Target: invasion associated locus B family protein, from Hyphomicrobiales; the sequence may be one domain of it: MTSIKSSWGFRRLALSLSVCAAFLPAQTSAAGGPPESPDAAKKTAALPGGAQAVSETFEDWLVACSVAQGKKRCVINQQQTDAKTQQRLIAVELQPRNGGADGLLVLPFGLELDKGATLKAGDAQIGQTLRFKTCVPQGCVVPVSFEQKTLETLYKAAAVVVTAHAENGQTLSFQISLKGFGPALSRASALGE
Starting binder, a 63-residue minibinder: MSYRAEYHNFDDPDAGAEELLWAILLMLIYAKEQNEDDEELVEYLDEAIEAVEKALEIVEEKQ

Predicted complex (target, then binder):
Amino acid sequence: MTSIKSSWGFRRLALSLSVCAAFLPAQTSAAGGPPESPDAAKKTAALPGGAQAVSETFEDWLVACSVAQGKKRCVINQQQTDAKTQQRLIAVELQPRNGGADGLLVLPFGLELDKGATLKAGDAQIGQTLRFKTCVPQGCVVPVSFEQKTLETLYKAAAVVVTAHAENGQTLSFQISLKGFGPALSRASALGE
Amino acid sequence: MSYRAEYHNFDDPDAGAEELLWAILLMLIYAKEQNEDDEELVEYLDEAIEAVEKALEIVEEKQ
Repeated sequence: MTSIKSSWGFRRLALSLSVCAAFLPAQTSAAGGPPESPDAAKKTAALPGGAQAVSETFEDWLVACSVAQGKKRCVINQQQTDAKTQQRLIAVELQPRNGGADGLLVLPFGLELDKGATLKAGDAQIGQTLRFKTCVPQGCVVPVSFEQKTLETLYKAAAVVVTAHAENGQTLSFQISLKGFGPALSRASALGE
Repeated sequence: MSYRAEYHNFDDPDAGAEELLWAILLMLIYAKEQNEDDEELVEYLDEAIEAVEKALEIVEEKQ
């Protein structure tokens, strides 16, 4: 009688990460920087730990990165939901751009689109009134672009207030928290290099 | 302070799939807006957007 206790049903990979450890030697860098090897170019597309995707939360901001076809892409975003309905009210997503950031603001339906949206940090209006570009099933889209000088203002602020107009003429405001914004944007920029 | 990191190797069931899928969806919408005049690219972006929207539906229904 042959024993059939070979682990039959489980040919899946074990997920055990052996993390170990550095056992040392010395990878002492010459000259104080990590050595520049030919393999470094292939590894510059890696995320921490060799992961294919990373999400990191900095207070109210999410950093999301992924690798596809050897390229890293990182964004930061924030989403807010109505506490009563659990529906998304507003979303913002930005990608770092040399010194600035570009992305989208998504606002709910029912707004007077021709009146656009304005952004304020404290008492300071950020740029000019922005135009709605299109509406998709997730809401109405406003492209945003922040230059470096604008980001410096945002790093000092607690929130951005987005002001728009309901179809009935009422002014509506939506807050975007800036808690964690600076660190999140800096991290996304660093991860994407 | 409030910092949390998750590293995803696609067979990790605790990964923040909804958060990542939502971020991906917004990037696809942004790419479509930046490339409106490229009919072939827009066609593929619309397919990707639809696929991600369906994935989000599935993930949200499991909550």

Everything here is computed, not measured: the structures are predicted, and each swap is judged by comparing how a structure prediction model scores the interfaces.

Trial 1: E6Y/L25E/M27L/I29L

If we introduced E6Y/L25E/M27L/I29L into the starting binder, should we expect it to improve?

Prediction: No, expect a decline; the starting binder remains the incumbent. In the incumbent, loop residue E6 pairs backbone to backbone with the target's S55. On helix 1, L25 rests on Q138, M27 on V75, and I29 on L104, while M27's backbone also hydrogen-bonds to E93. With the swaps, the model no longer settles on a docked pose. L25E, which puts a charge where a hydrophobic side chain sat, may contribute, but four swaps arrive together and none can be singled out.

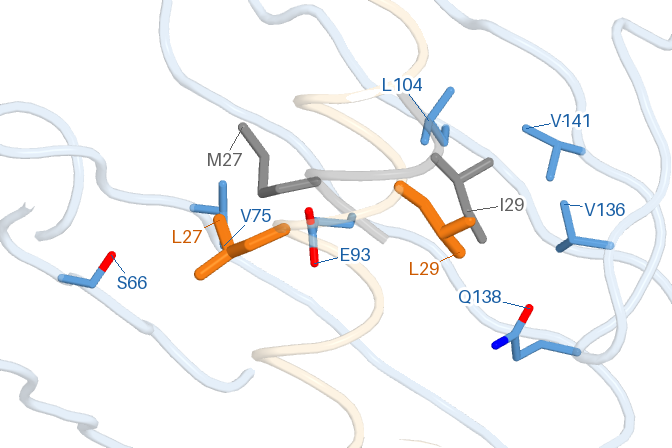
Close-up of M27L and I29L, with the old side chains gray, the new ones orange, and the target's S66, V75, E93, L104, V136, Q138 and V141 blue. Each close-up shows one of several predicted models, with close polar atoms joined by dashes; the description keeps to bonds found in a majority of the models.

Trial 2: A23K

Assuming the A23K variant were built, would it beat the incumbent at binding the target?

Prediction: Probably not; it would fall short, and the incumbent stays. A23 sits on helix 1, where its small side chain only grazes the target's A64, V75, N77 and E93. With lysine there, the predicted docking is no longer confident. This swap is tested alone, so the loss belongs to it. The likely reason is size: a long, charged chain has to fit where a methyl group did, and having the acidic E93 nearby does not rescue it.

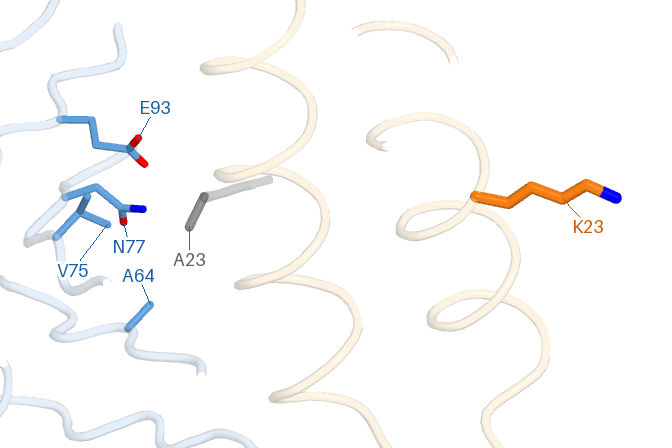
Close-up of A23K, the variant laid onto the earlier design's pose, with the target's A64, V75, N77 and E93.

Trial 3: A31D

What does A31D do to binding?

Prediction: It strengthens binding, by a large margin, and D31 is carried forward. A31, also on helix 1, has no steady contact with the target. D31 forms a salt bridge with the target's R73. Elsewhere, M1's backbone gains a hydrogen bond to E59, L20 reaches A53, and M27 reaches R73. The swap is alone here too, and the simplest inference is charge: a negative side chain now faces a positive one that alanine left unanswered.

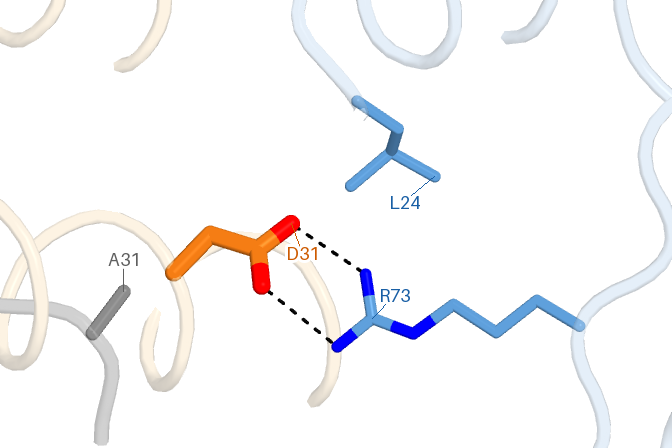
Close-up of A31D, with the target's L24 and R73.

Trial 4: Y3F/E6Q

Does Y3F/E6Q improve binding to the target?

Prediction: No, it's roughly neutral, so the incumbent stays. Y3, on the binder's short strand, lies against the target's E56 and F58; F3 keeps F58 but loses E56. Position 6 pairs with S55 through its backbone whether it is glutamate or glutamine. The pose shifts, and backbone hydrogen bonds from M1 to E59 and from H8 to Q52 disappear. Phenylalanine still offers an aromatic ring to F58, which may be why so little changes.

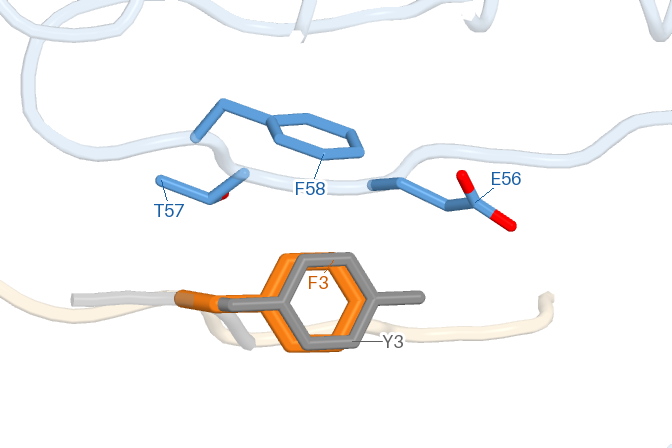
Close-up of Y3F, with the target's E56, T57 and F58.

Trial 5: M1Y/S2H/L21W/L26R

If we introduced M1Y/S2H/L21W/L26R, should we expect the binder to improve?

Prediction: No, expect a steep decline; the incumbent stays. M1 and S2, in the opening loop, both hydrogen-bond to the target's E59 through their backbones. On helix 1, L26 rests on E93, while L21 has no steady target contact. The variant has no confidently predicted pose. Arginine could in principle attract E93, so charge matching alone does not secure this site. Replacing a hydrophobic leucine with a charged chain may be costly, though the group hides each swap's share.

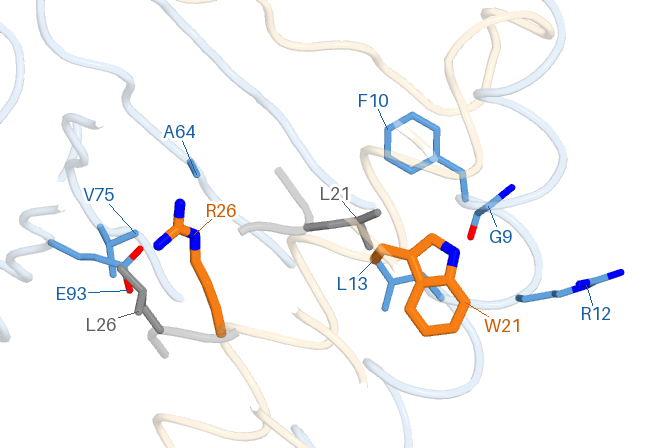
Close-up of L26R and L21W, the variant laid onto the earlier design's pose, with the target's G9, F10, R12, L13, A64, V75 and E93.

Trial 6: S2K/Y7F/P13E/A23R

Assuming the S2K/Y7F/P13E/A23R variant were built, would it beat the incumbent at binding the target?

Prediction: Probably not; it would fall far short, and the incumbent stays. Loop residue S2 pairs with the target's E59 through its backbone, and Y7, in the same loop, covers P48 and V54. P13, at the start of helix 1, touches nothing steadily, and A23 grazes A64, V75, N77 and E93. The model finds no dependable pose for the variant. A23R again puts a long, charged chain in alanine's place, a plausible source of trouble, but not one this group can prove.

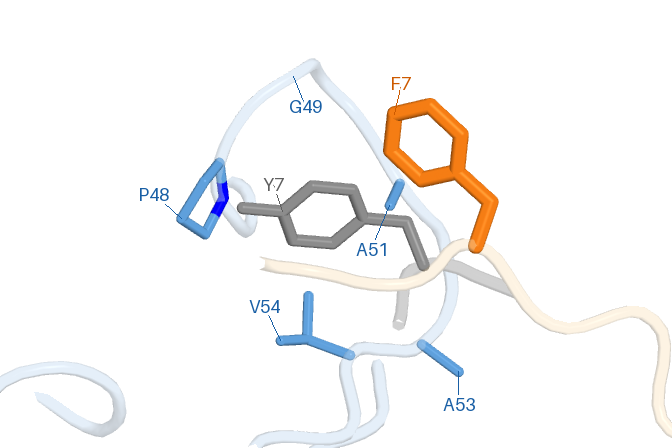
Close-up of Y7F, with the target's P48, G49, A51, A53 and V54.

Trial 7: H8L

What does H8L do to binding?

Prediction: Nothing notable; binding holds steady and the incumbent stays. Loop residue H8 looks busy: it pairs through its backbone with the target's Q52 and A53, lies against A53, V54 and S55, and hydrogen-bonds to S55. L8 keeps no steady target contact. The pose shifts, I24 picks up S66, and M1 loses its backbone bond to E59. The contacts don't explain the tie, beyond hinting that histidine's polar contacts were worth little here.

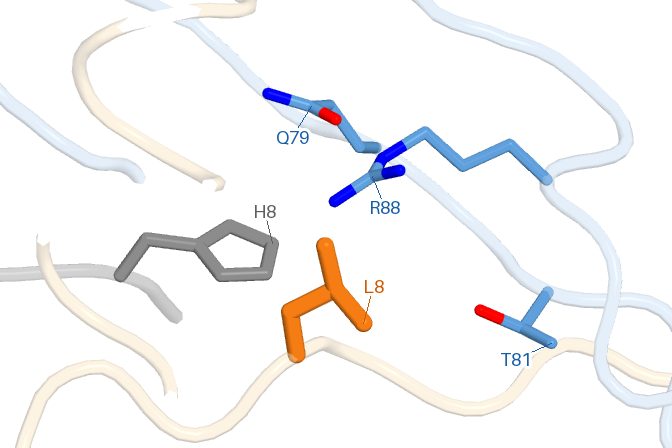
Close-up of H8L, the old binder laid onto the new pose, with the target's Q79, T81 and R88.

Trial 8: D14L/W22F/L45I/Q63L

Does D14L/W22F/L45I/Q63L improve binding to the target?

Prediction: Yes, and all four swaps are carried forward. Only position 22, on helix 1, meets the target: W22 covers Q79, R88 and Q138, while F22 keeps Q79 and R88 and trades Q138 for A91. Positions 14 on helix 1, 45 on helix 2 and 63 at the tail have no steady target contact before or after. L20 gains A64, but M1 and S2 lose backbone bonds to E59, and Y3 loses E56. The smaller aromatic ring may fit better, yet the contacts do not clearly account for the gain.

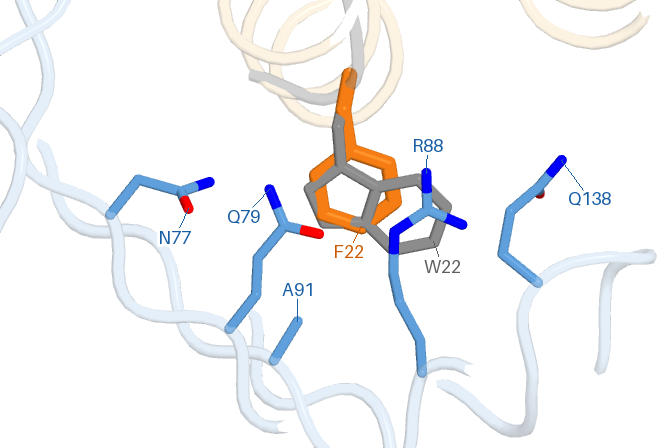
Close-up of W22F, with the target's N77, Q79, R88, A91 and Q138.

Trial 9: F22M/A23G/L26F/E33S

If we introduced F22M/A23G/L26F/E33S, should we expect the binder to improve?

Prediction: No, expect a steep decline; the incumbent stays. All four positions lie on helix 1. F22 covers the target's Q79, R88 and A91; A23 grazes A64, V75, N77 and E93; L26 rests on E93 and V106; E33 lies along K133 and P143. After the swaps, no pose is predicted with confidence. E33S removes a negative charge from beside the positive K133, which may hurt, but the damage cannot be divided among the four.

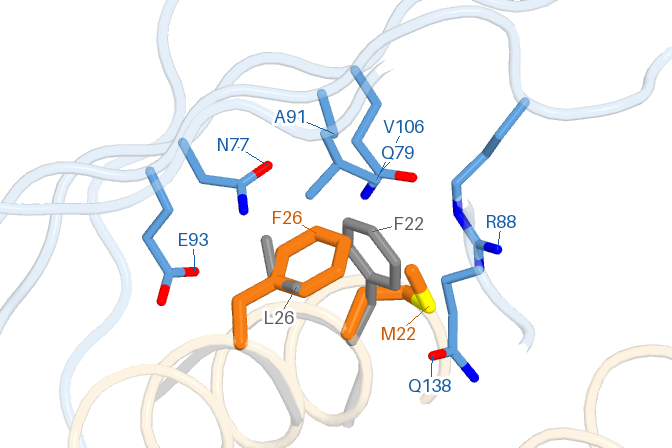
Close-up of L26F and F22M, the variant laid onto the earlier design's pose, with the target's N77, Q79, R88, A91, E93, V106 and Q138.

Trial 10: A5I/E6M/A23V/Y30F

Assuming the A5I/E6M/A23V/Y30F variant were built, would it beat the incumbent at binding the target?

Prediction: Most likely, yes, and the four swaps are carried forward. On the strand, A5 barely meets T57, whereas I5 covers the target's D60, Q78 and Q80. Next to it, E6 only grazes S55, E56 and T57; M6 pairs with Q79 through its backbone and covers Q79 and T81. On helix 1, V23 now rests on N77, and F30 keeps tyrosine's contacts with D102, G103 and L104. The pose shifts: R4 pairs with T81 and reaches A83, and Y3 reaches Q80, while L20 loses A64 and E53 its hydrogen bond to Q138. Larger hydrophobic side chains probably help by covering more surface, though the swaps are not separated.

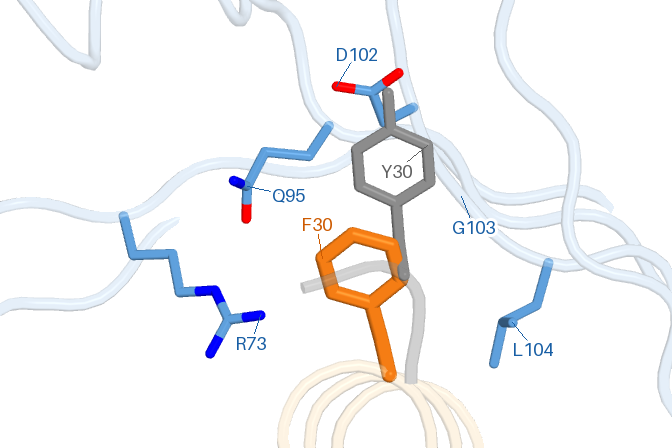
Close-up of Y30F, with the target's R73, Q95, D102, G103 and L104.

Trial 11: R4W/F10M/F22M/E60D

What does R4W/F10M/F22M/E60D do to binding?

Prediction: Nothing notable; binding holds steady and the incumbent stays. Strand residue R4 pairs with the target's T81 and touches A83; W4 does neither. Loop residue F10 grazes S55, and M10 has no steady contact. On helix 1, M22 keeps Q79, R88 and Q138 but exchanges A91 for V106. On helix 2, E60 forms a salt bridge with R88 that the binder's D60 lacks, perhaps because aspartate is shorter. The pose shifts, Y3 loses Q80, I5 loses the target's D60 and Q78, and L26 gains L104. That one gain hardly explains why so many losses come out even.

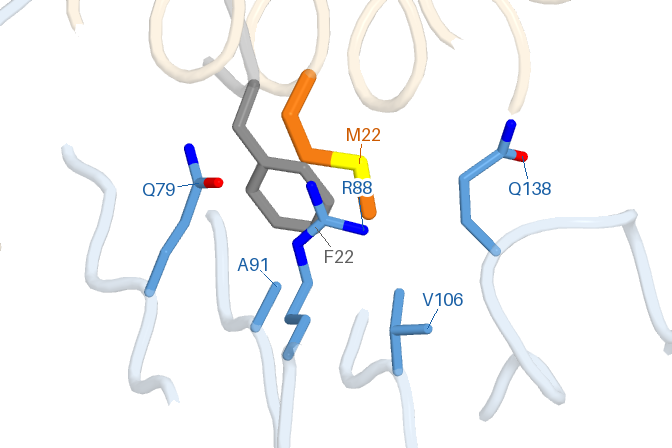
Close-up of F22M, with the target's Q79, R88, A91, V106 and Q138.

Trial 12: Y7K/F30M

Does Y7K/F30M improve binding to the target?

Prediction: No, it's roughly neutral, and the incumbent stays. Loop residue Y7 lies against the target's D60 and hydrogen-bonds to it; K7 merely grazes E59 and D60. On helix 1, F30 covers D102, G103 and L104, and M30 keeps the last two while trading D102 for E93. L26 gains L104 and M27's backbone bonds to R73, but R4 loses A83, I24 loses V19, and I29 loses V141. Methionine is hydrophobic like phenylalanine, which may be why position 30 tolerates it.

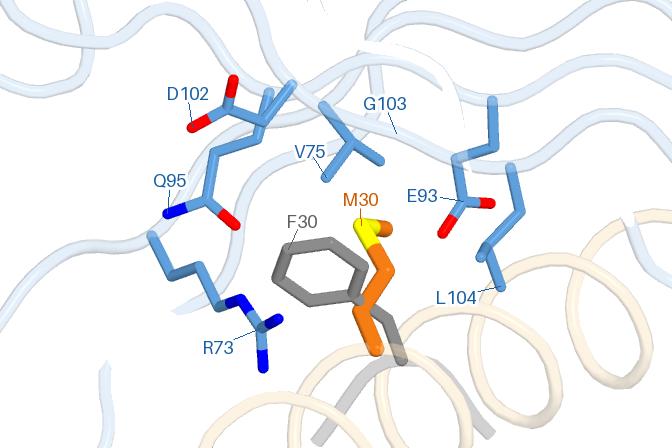
Close-up of F30M, with the target's R73, V75, E93, Q95, D102, G103 and L104.

Trial 13: R4K/Y7K/E19F/K62R

If we introduced R4K/Y7K/E19F/K62R, should we expect the binder to improve?

Prediction: Yes, improvement expected, and all four swaps are carried forward. K4, on the strand, keeps the backbone pairing with the target's T81 but gives up A83. K7, in the loop, loses tyrosine's contacts with D60. On helix 1, E19 touches L62; F19 covers both L62 and Q79, and the backbone bond to Q79 survives. Position 62, on helix 2, has no steady contact either way. H8 gains T57 and W61, while L20 loses F23 and I24 loses V19 and F23. A hydrophobic ring should suit L62 better than a charge does, but the group leaves F19's share unproven.

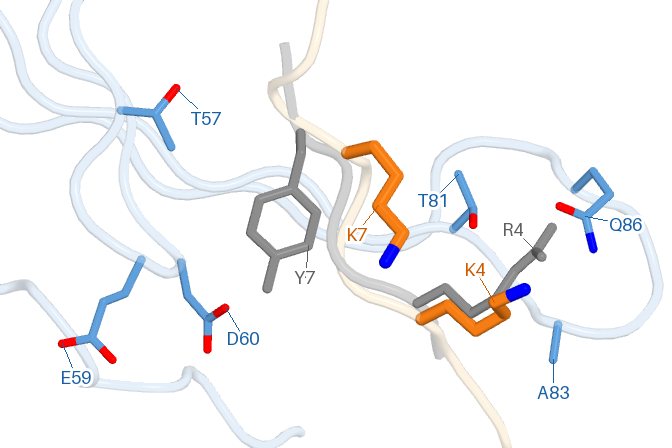
Close-up of R4K and Y7K, with the target's T57, E59, D60, T81, A83 and Q86.

Trial 14: S2V

Assuming the S2V variant were built, would it beat the incumbent at binding the target?

Prediction: Probably not; they'd be even, and the incumbent stays. Loop residue S2 pairs with the target's A83 through its backbone. V2 keeps that pairing and also lies against A83, while H8 loses W61. The added hydrophobic contact is small, which may be why it makes no visible difference.

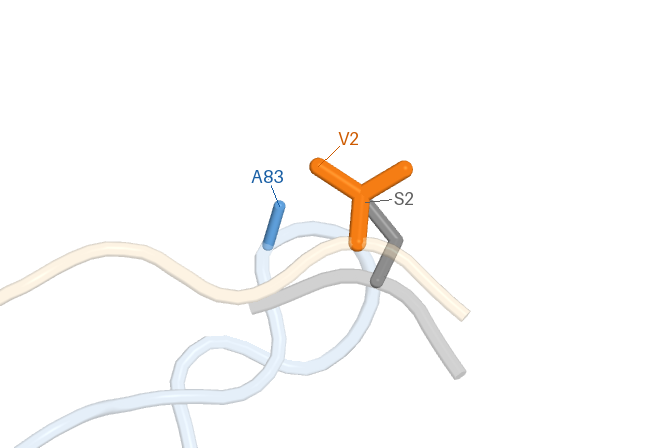
Close-up of S2V, with the target's A83.

Trial 15: I5T/F22S/F30L/E36Q

What does I5T/F22S/F30L/E36Q do to binding?

Prediction: It weakens binding severely, and the incumbent stays. Strand residue I5 covers the target's D60, Q78 and Q80. On helix 1, F22 covers Q79, R88, A91 and Q138, and F30 covers Q95, D102, G103 and L104. E36, in the loop after that helix, forms a salt bridge with K133. The variant gives no confident docking. I5T and F22S both replace hydrophobic bulk with small polar groups, a likely but unisolated cause.

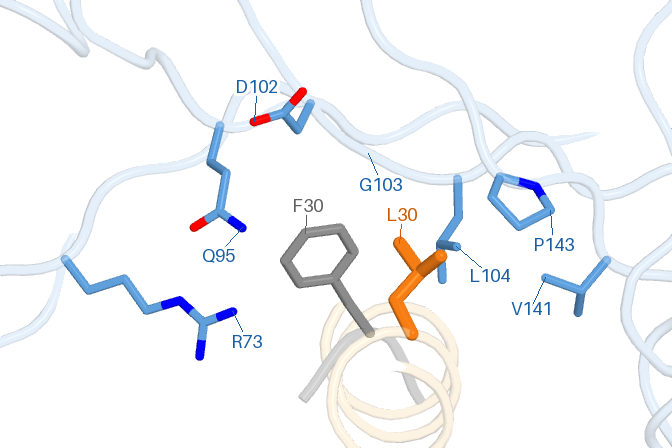
Close-up of F30L, the variant laid onto the earlier design's pose, with the target's R73, Q95, D102, G103, L104, V141 and P143.

Trial 16: H8L/E53Q

Does H8L/E53Q improve binding to the target?

Prediction: Yes, and both swaps are carried forward. Loop residue H8 lies against the target's T57, D60, W61 and L62; L8 keeps only L62. On helix 2, Q53 holds E53's contacts with P137 and Q138 and adds a hydrogen bond to Q138. Nearby, K7 now forms a salt bridge with D60 and hydrogen-bonds to E59's backbone, while I5 loses Q80. K7's new charge pairing may help, but neither swap can claim the gain; H8L alone came out even in the earlier pose.

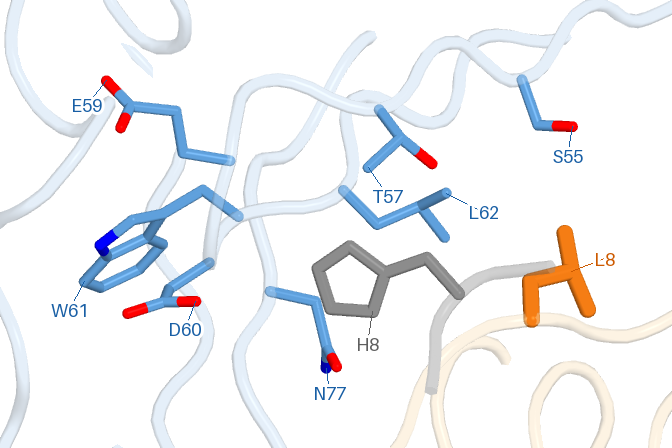
Close-up of H8L, with the target's S55, T57, E59, D60, W61, L62 and N77.

The final design

The variant from trial 16 is the overall best, predicted to bind far better than the starting design, with a confidently modelled interface.

Final binder: MSYKIMKLNFDDPLAGAEFLLFVILLMLIFDKEQNEDDEELVEYIDEAIEAVQKALEIVEERL

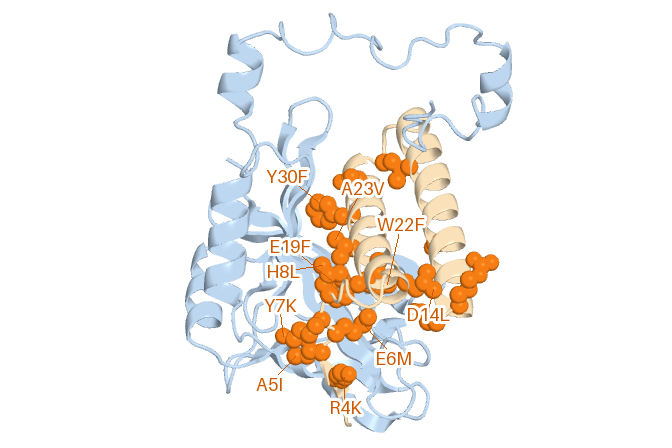
The whole final complex, target pale blue and binder pale orange, with the side chains that differ from the start as orange spheres.

What this target wants from a binder

The predictions favor a hydrophobic helix 1 framed by well-placed charges. The clearest lesson is position 31, where aspartate, tested alone, answers the target's R73. Position 23 wants a small side chain: lysine alone does harm, and valine arrives with a gain, though in a group. Position 22 favors phenylalanine, with methionine tolerated in one group, and position 30 accepts tyrosine, phenylalanine or methionine. Leucine is the safe choice at 25 and 26, since every replacement tried there came in a failing group.

Along the strand, backbone pairing from positions 2, 4 and 6 to the target's A83, T81 and Q79 carries the final pose, with isoleucine at 5 and methionine at 6 adding hydrophobic cover. Phenylalanine at 19 and leucine at 8 suit L62, and lysine at 7 can meet D60. Glutamate at 36 faces K133, and glutamate at 60 faces R88, though losing the latter contact did not clearly hurt.

What to avoid, as far as grouped swaps can show, is a long charged chain at 23, a charge in place of leucine at 25 or 26, and small polar groups where 5 and 22 supply hydrophobic bulk.